The site on the head-to-tail stopper from unclassified Dolichocephalovirinae posed a problem of mixed chemistry. A binder had to cover a largely nonpolar helix, where small alanines lie among bulkier leucines and isoleucines, while accommodating the charges and exposed backbone of the adjoining loops and strands. The structures and binding effects described here were all computed, and are presumably reasonable estimates rather than measurements.

Target sequence: MRAILRRAIRQAFLALGDIPVKATYKVKTSDSVYDPETGTSSTPSQLIDLPLVAFTRFTVKEMDRDPKIAAKDVKVLFPMEDLGREPSEDDTVIDNKGREWEIVRVLGEPSEQLGMLQCRLS

Starting binder sequence: SDESERAQLALLERIISAIADILRQRGRTEKVDRFLSRAREIMRSKPPDEVLDAILELLDEFAKDD

The starting design, a 66-residue minibinder, laid its first and third helices against the target's N-terminal helix. Binder Leu11, Ile15, Ile19, Leu52, Leu56 and Leu59 made nonpolar contacts there, while binder Arg28 and Asp60 formed salt bridges with target Asp18 and Arg7, respectively. Each variant was made from, and compared with, the best binder so far, termed the reference. Substitutions were carried forward only when a variant became the new reference.

## Variant 1

With Leu11→Phe and Ala63→Trp, the binder was predicted to bind worse. In the reference, Leu11 in helix 1 lay against target Leu5 and Gln113, and Ala63 in helix 3 met target Leu14. The variant could not be placed reliably on the target, so crowding by either aromatic side chain remained a conjecture.

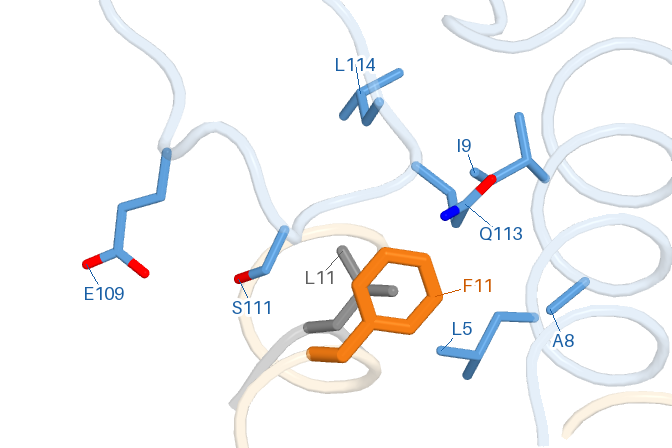
Leu11→Phe near target Leu5, Ile9 and Gln113, with the old side chain in gray, the new one in orange and target residues in blue. These views use one predicted model apiece and draw its polar contacts as dashes; some don't hold up in repeat predictions, and the text doesn't count them.

## Variant 2

The combination of Ile19→Tyr and Leu23→Ile was predicted to bind far worse. Both original helix 1 residues contacted target Leu16, and binder Ile19 also reached target Ala12. No dependable arrangement of the complex emerged. A buried hydroxyl or altered branching could have disturbed this nonpolar patch, but the two effects were not separated.

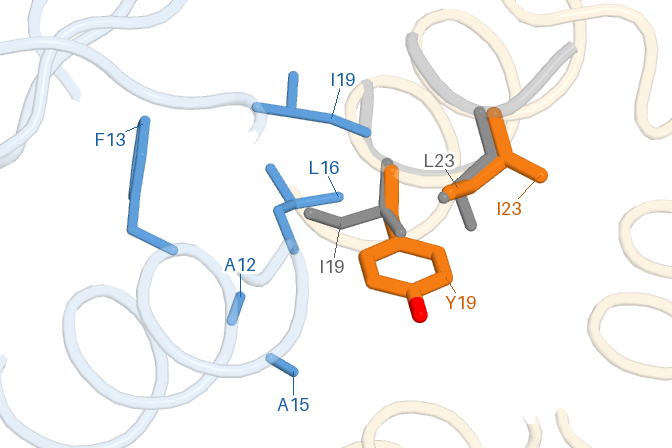
Ile19→Tyr and Leu23→Ile beside target Ala12, Phe13 and Leu16.

## Variant 3

Leu52→Met and Leu56→Lys, both in helix 3, gave a variant predicted to bind worse. Met52 preserved the contacts with target Ile4 and Leu5, whereas Lys56 found no stable partner where leucine had covered target Ile4, Arg7 and Ala8. Binder Asp60 also lost its hydrogen bond to target Gln11. The lysine was the likelier cause, since it replaced a nonpolar surface with a positive charge near an arginine.

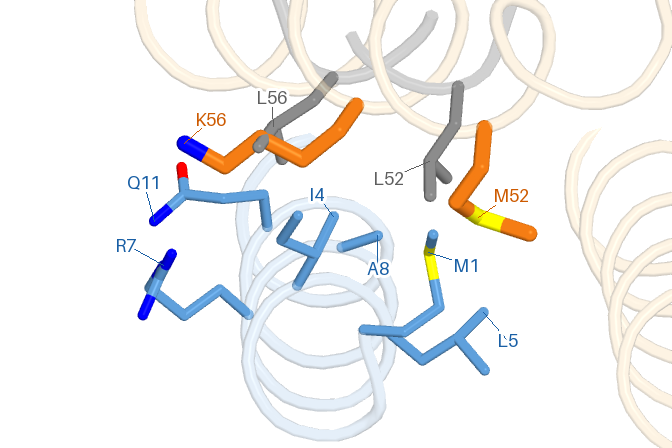
Leu52→Met and Leu56→Lys with target Ile4, Leu5, Arg7 and Ala8.

## Variant 4

A variant carrying Leu52→Pro and Leu59→Ile was predicted to bind worse. Position 52 exchanged target Ile4 and Leu5 for Met1, and position 59 kept target Gln11 and Ala12 but lost Ala8. Elsewhere, binder Lys31 lost its hydrogen bond to target Ala15, and binder Asp21 approached the like-charged target Glu62. Proline and β-branched isoleucine both suit helices less than leucine does, so helix 3 may have shifted.

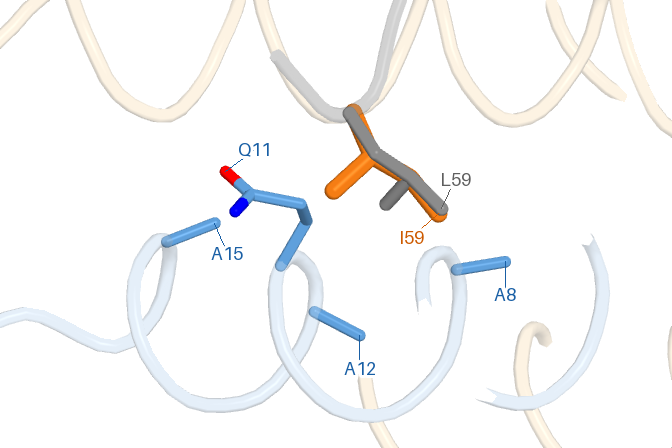
Leu59→Ile facing target Ala8, Gln11, Ala12 and Ala15.

## Variant 5

Ile15→Tyr with Ala63→Ser left predicted binding about the same, and neither was retained. Tyr15 in helix 1 kept the contact with target Ile9, extended to target Gln113 and Leu114, and hydrogen-bonded to the backbone of that glutamine. Ser63 touched target Ala15 as well as Leu14. These gains were perhaps offset as binder Leu52 parted from target Leu5 and binder Asp60 lost its hydrogen bond to target Gln11.

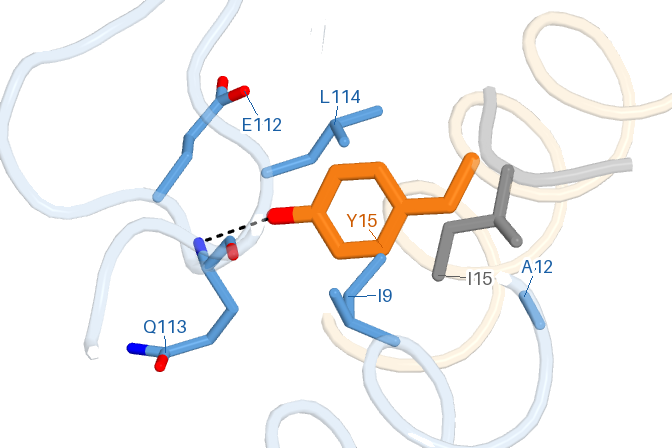
Ile15→Tyr among target Ile9, Gln113 and Leu114.

## Variant 6

Pairing Leu11→Phe with Arg28→Gln yielded a design predicted to bind worse. Phe11 added target Ile9 to the leucine's contacts, although binder Gln8 lost target Leu5. In the loop after helix 1, neutral Gln28 gave up the salt bridge to target Asp18 and only grazed target Ile19. The missing charge pair was a plausible cause, but the phenylalanine, also present in variant 1, could have contributed.

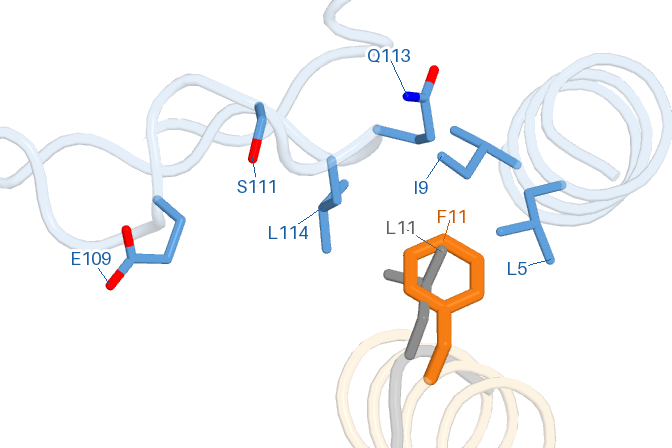
Leu11→Phe alongside target Leu5, Ile9 and Gln113.

## Variant 7

The single substitution Asp66→Asn produced a binder predicted to bind better, which became the reference. The C-terminal aspartate had made no lasting contact. Asn66 hydrogen-bonded to the backbone of target Leu14 and Ala15 and rested against target Gly17. Carbonyls at the end of a helix lack their usual partners, and the amide, which unlike a carboxylate can donate hydrogen bonds, probably capped them.

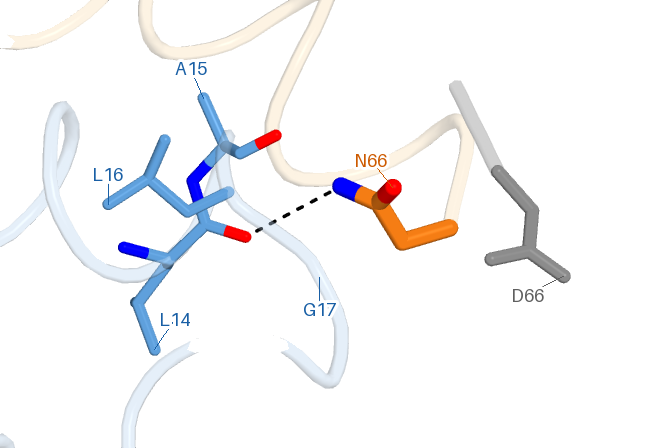
Asp66→Asn next to target Leu14, Ala15 and Gly17.

## Variant 8

After Asp21→Glu and Phe62→Met, the design was predicted to bind better, and both joined Asn66 in the reference. Glu21 in helix 1 reached target Thr59, whereas the shorter aspartate had lacked a consistent partner. Met62 in helix 3 settled against target Ala15, which phenylalanine had only brushed. Either the added reach or the more flexible side chain could have been responsible.

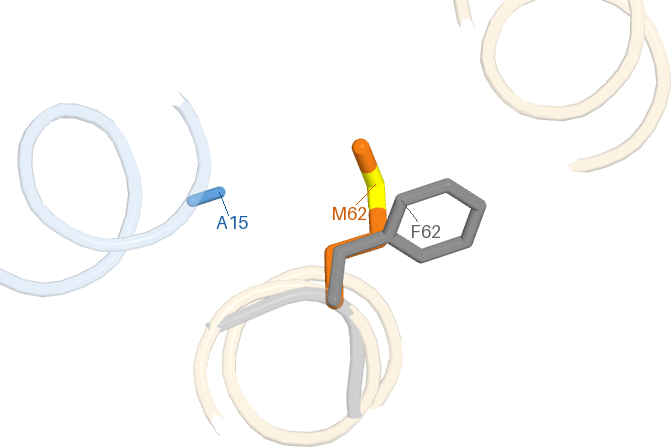
Phe62→Met opposite target Ala15.

## Variant 9

The Met62→Leu variant was predicted to bind worse. Leucine scarcely reached target Ala15, and binder Leu56 lost contact with target Gln11. A new salt bridge between binder Arg14 and target Glu112 evidently did not compensate. The longer, unbranched methionine seemed better able to meet the small alanine.

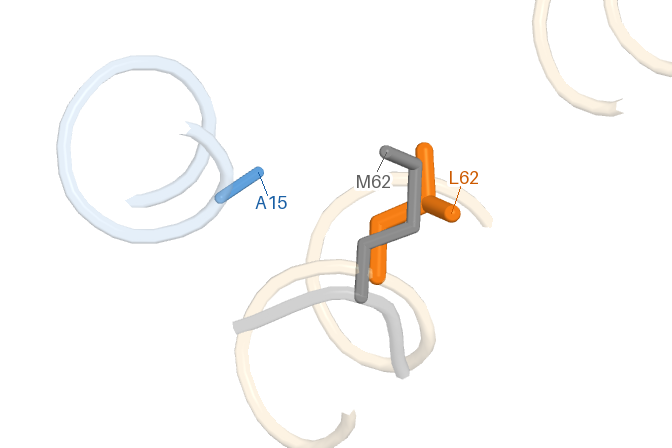
Met62→Leu beside target Ala15.

## Variant 10

Predicted binding was essentially unchanged by Ile19→Phe, so the reference stood. The ring retained target Ala12 and Leu16 and added target Phe13. Meanwhile, contact with target Ala15 passed from binder Met62 to binder Ala63. Position 19 thus appeared to accept an aromatic ring without benefit, making bulk alone an unlikely explanation for variant 2.

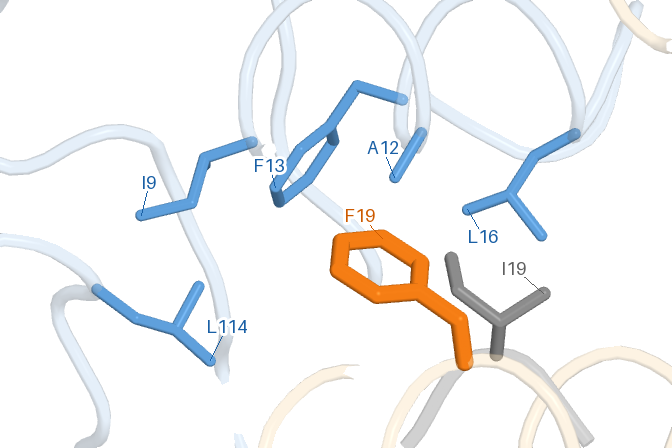
Ile19→Phe among target Ala12, Phe13 and Leu16.

## Variant 11

With Lys31→Ile in helix 2, the binder was predicted to bind worse. Lysine had hydrogen-bonded to the backbone of target Ala15, whereas isoleucine, which has no side-chain donor, made no persistent contact. Binder Asn66 also lost its bond to target Leu14, suggesting that the polar contacts at the end of the target helix supported one another.

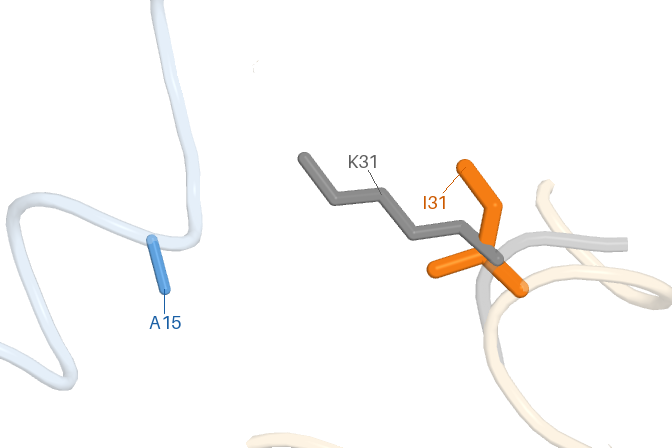
Lys31→Ile near target Ala15.

## Variant 12

Together, Arg14→Leu and Arg28→Asn gave a design predicted to bind much worse. In the reference, Arg14 in helix 1 hydrogen-bonded to the backbone of target Leu107; leucine instead lay against target Glu109 and Met116. Asn28 lost the salt bridge to target Asp18, and binder Lys31 and Leu59 lost their links to target Ala15 and Ala8, respectively. New packing apparently could not replace the long, charged side chains, although their individual shares were unresolved.

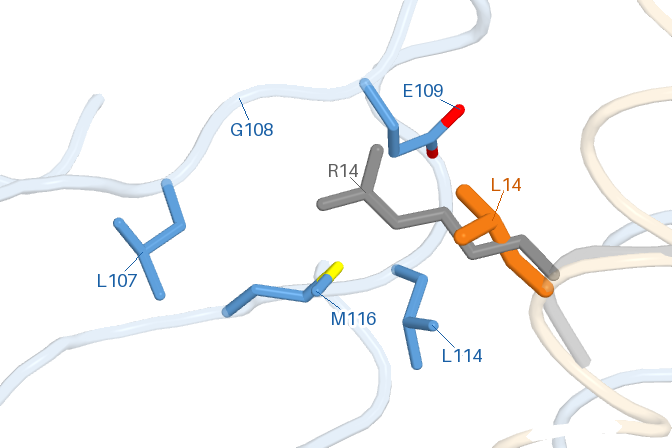
Arg14→Leu with target Leu107, Glu109 and Met116.

## Variant 13

The variant bearing Gln8→Leu and Arg14→Asn was predicted to bind far worse. Leu8 in helix 1 touched target Met1 and Leu5, as glutamine had. Asn14 lost the bond to target Leu107 and only skimmed target Pro110, while helix 3 lost contacts with target Ile4, Leu5 and Ala8. Taken with variant 12, this pointed to a role for binder Arg14, though it was never replaced alone.

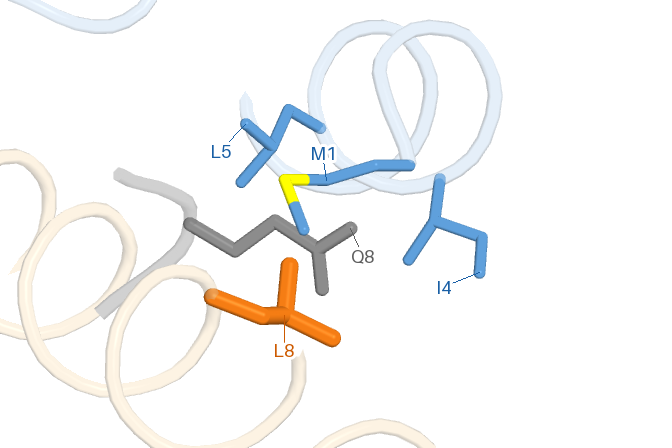
Gln8→Leu beside target Met1, Ile4 and Leu5.

## Variant 14

Introducing Ala18→Thr and Leu52→His made predicted binding worse. Position 18 in helix 1 remained at the margin of the interface, near target Leu77. His52 kept target Ile4 but lost target Leu5, and binder Leu56 and Leu59 parted from target Ile4 and Ala8, respectively. The more polar histidine may have loosened this row of leucines.

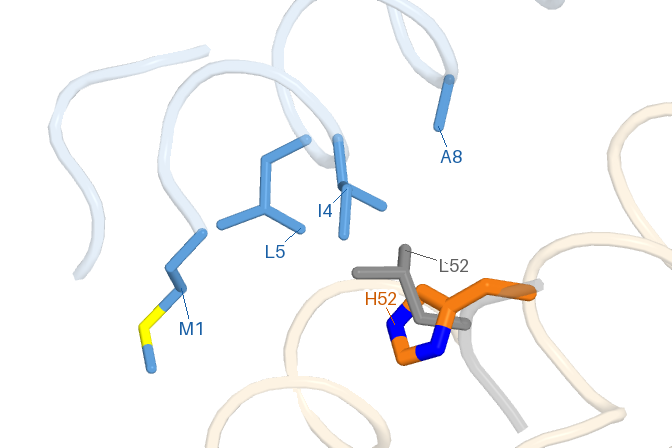
Leu52→His facing target Ile4, Leu5 and Ala8.

## Variant 15

The reversion Met62→Phe gave a binder predicted to bind worse. The rigid ring again made only glancing contact with target Ala15, and no other contacts changed. Because binder Glu21 remained, this comparison isolated a contribution from methionine, while leaving the value of the glutamate unknown.

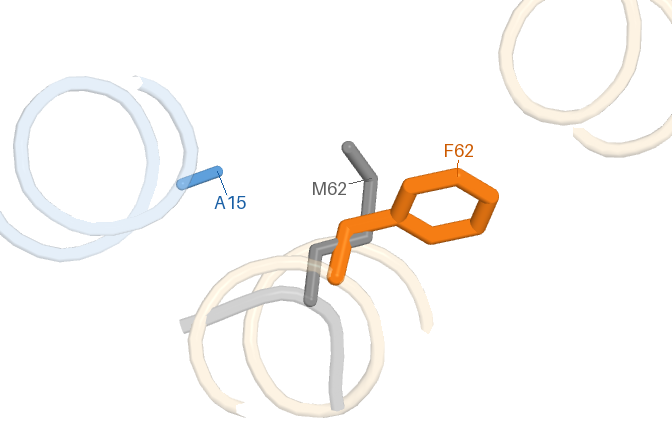
Met62→Phe next to target Ala15.

## Variant 16

With Ile15→Leu and Ile19→Val, the design was predicted to bind better and became the reference. Leu15 spanned target Ile9 and Ala12, where isoleucine had met only the former, while the smaller Val19 drew back from target Ala12 and Leu16. Target Glu112 gained a contact with binder Leu11 and a salt bridge with binder Arg14. The two substitutions, a helical turn apart, may have reseated helix 1, but neither was tested alone. The same salt bridge had appeared in variants 9 and 11, so it did not guarantee improvement.

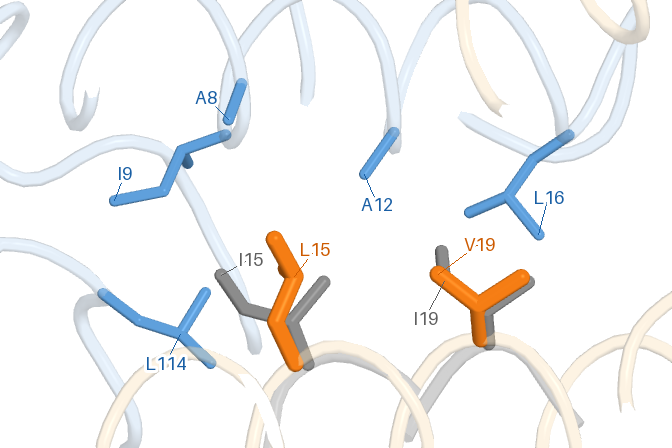
Ile15→Leu and Ile19→Val against target Ile9, Ala12 and Leu16.

## The resulting interface

Variant 16 was the best design overall and was predicted to bind far better than the start. It carried Ile15→Leu, Ile19→Val, Asp21→Glu, Phe62→Met and Asp66→Asn.

Final binder sequence: SDESERAQLALLERLISAVAEILRQRGRTEKVDRFLSRAREIMRSKPPDEVLDAILELLDEMAKDN

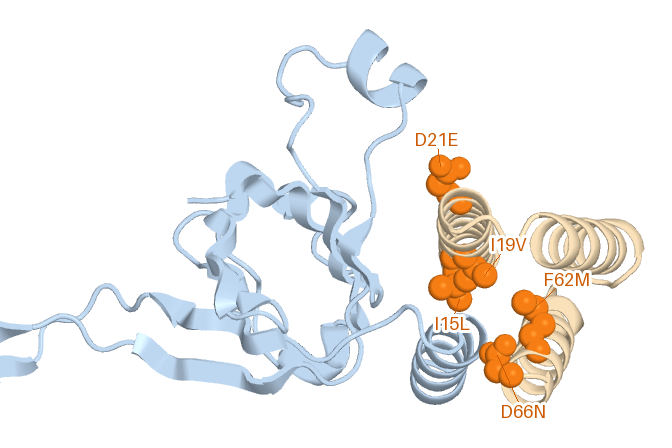
The final complex, with the target in pale blue, the binder in pale orange and side chains that differ from the start as orange spheres.

The predictions favored an aliphatic face against the target's N-terminal helix, formed by binder leucines 11, 15, 23, 52, 56 and 59 together with Ile22. At binder position 62, flexible methionine suited target Ala15 better than leucine or phenylalanine. Position 19 was more tolerant, accepting phenylalanine or, alongside Leu15, valine.

Around that face, the favored designs placed hydrogen-bond donors at exposed backbone and opposite charges at charged side chains. Binder Asn66 engaged the end of the target helix, and lysine was preferred to isoleucine at position 31, although its hydrogen bond was not evident in the final complex. Binder Arg14, Arg28 and Asp60 paired with target Glu112, Asp18 and Arg7, respectively. Binder Gln25 and Arg26, never varied, bonded to the backbone of target Arg57 and Phe55.

Largely on the evidence of paired substitutions, the predictions argued against replacing binder Arg14 or Arg28 with shorter neutral residues, placing phenylalanine at position 11, combining Tyr19 with Ile23, or interrupting the helix 3 leucines with lysine, histidine or proline.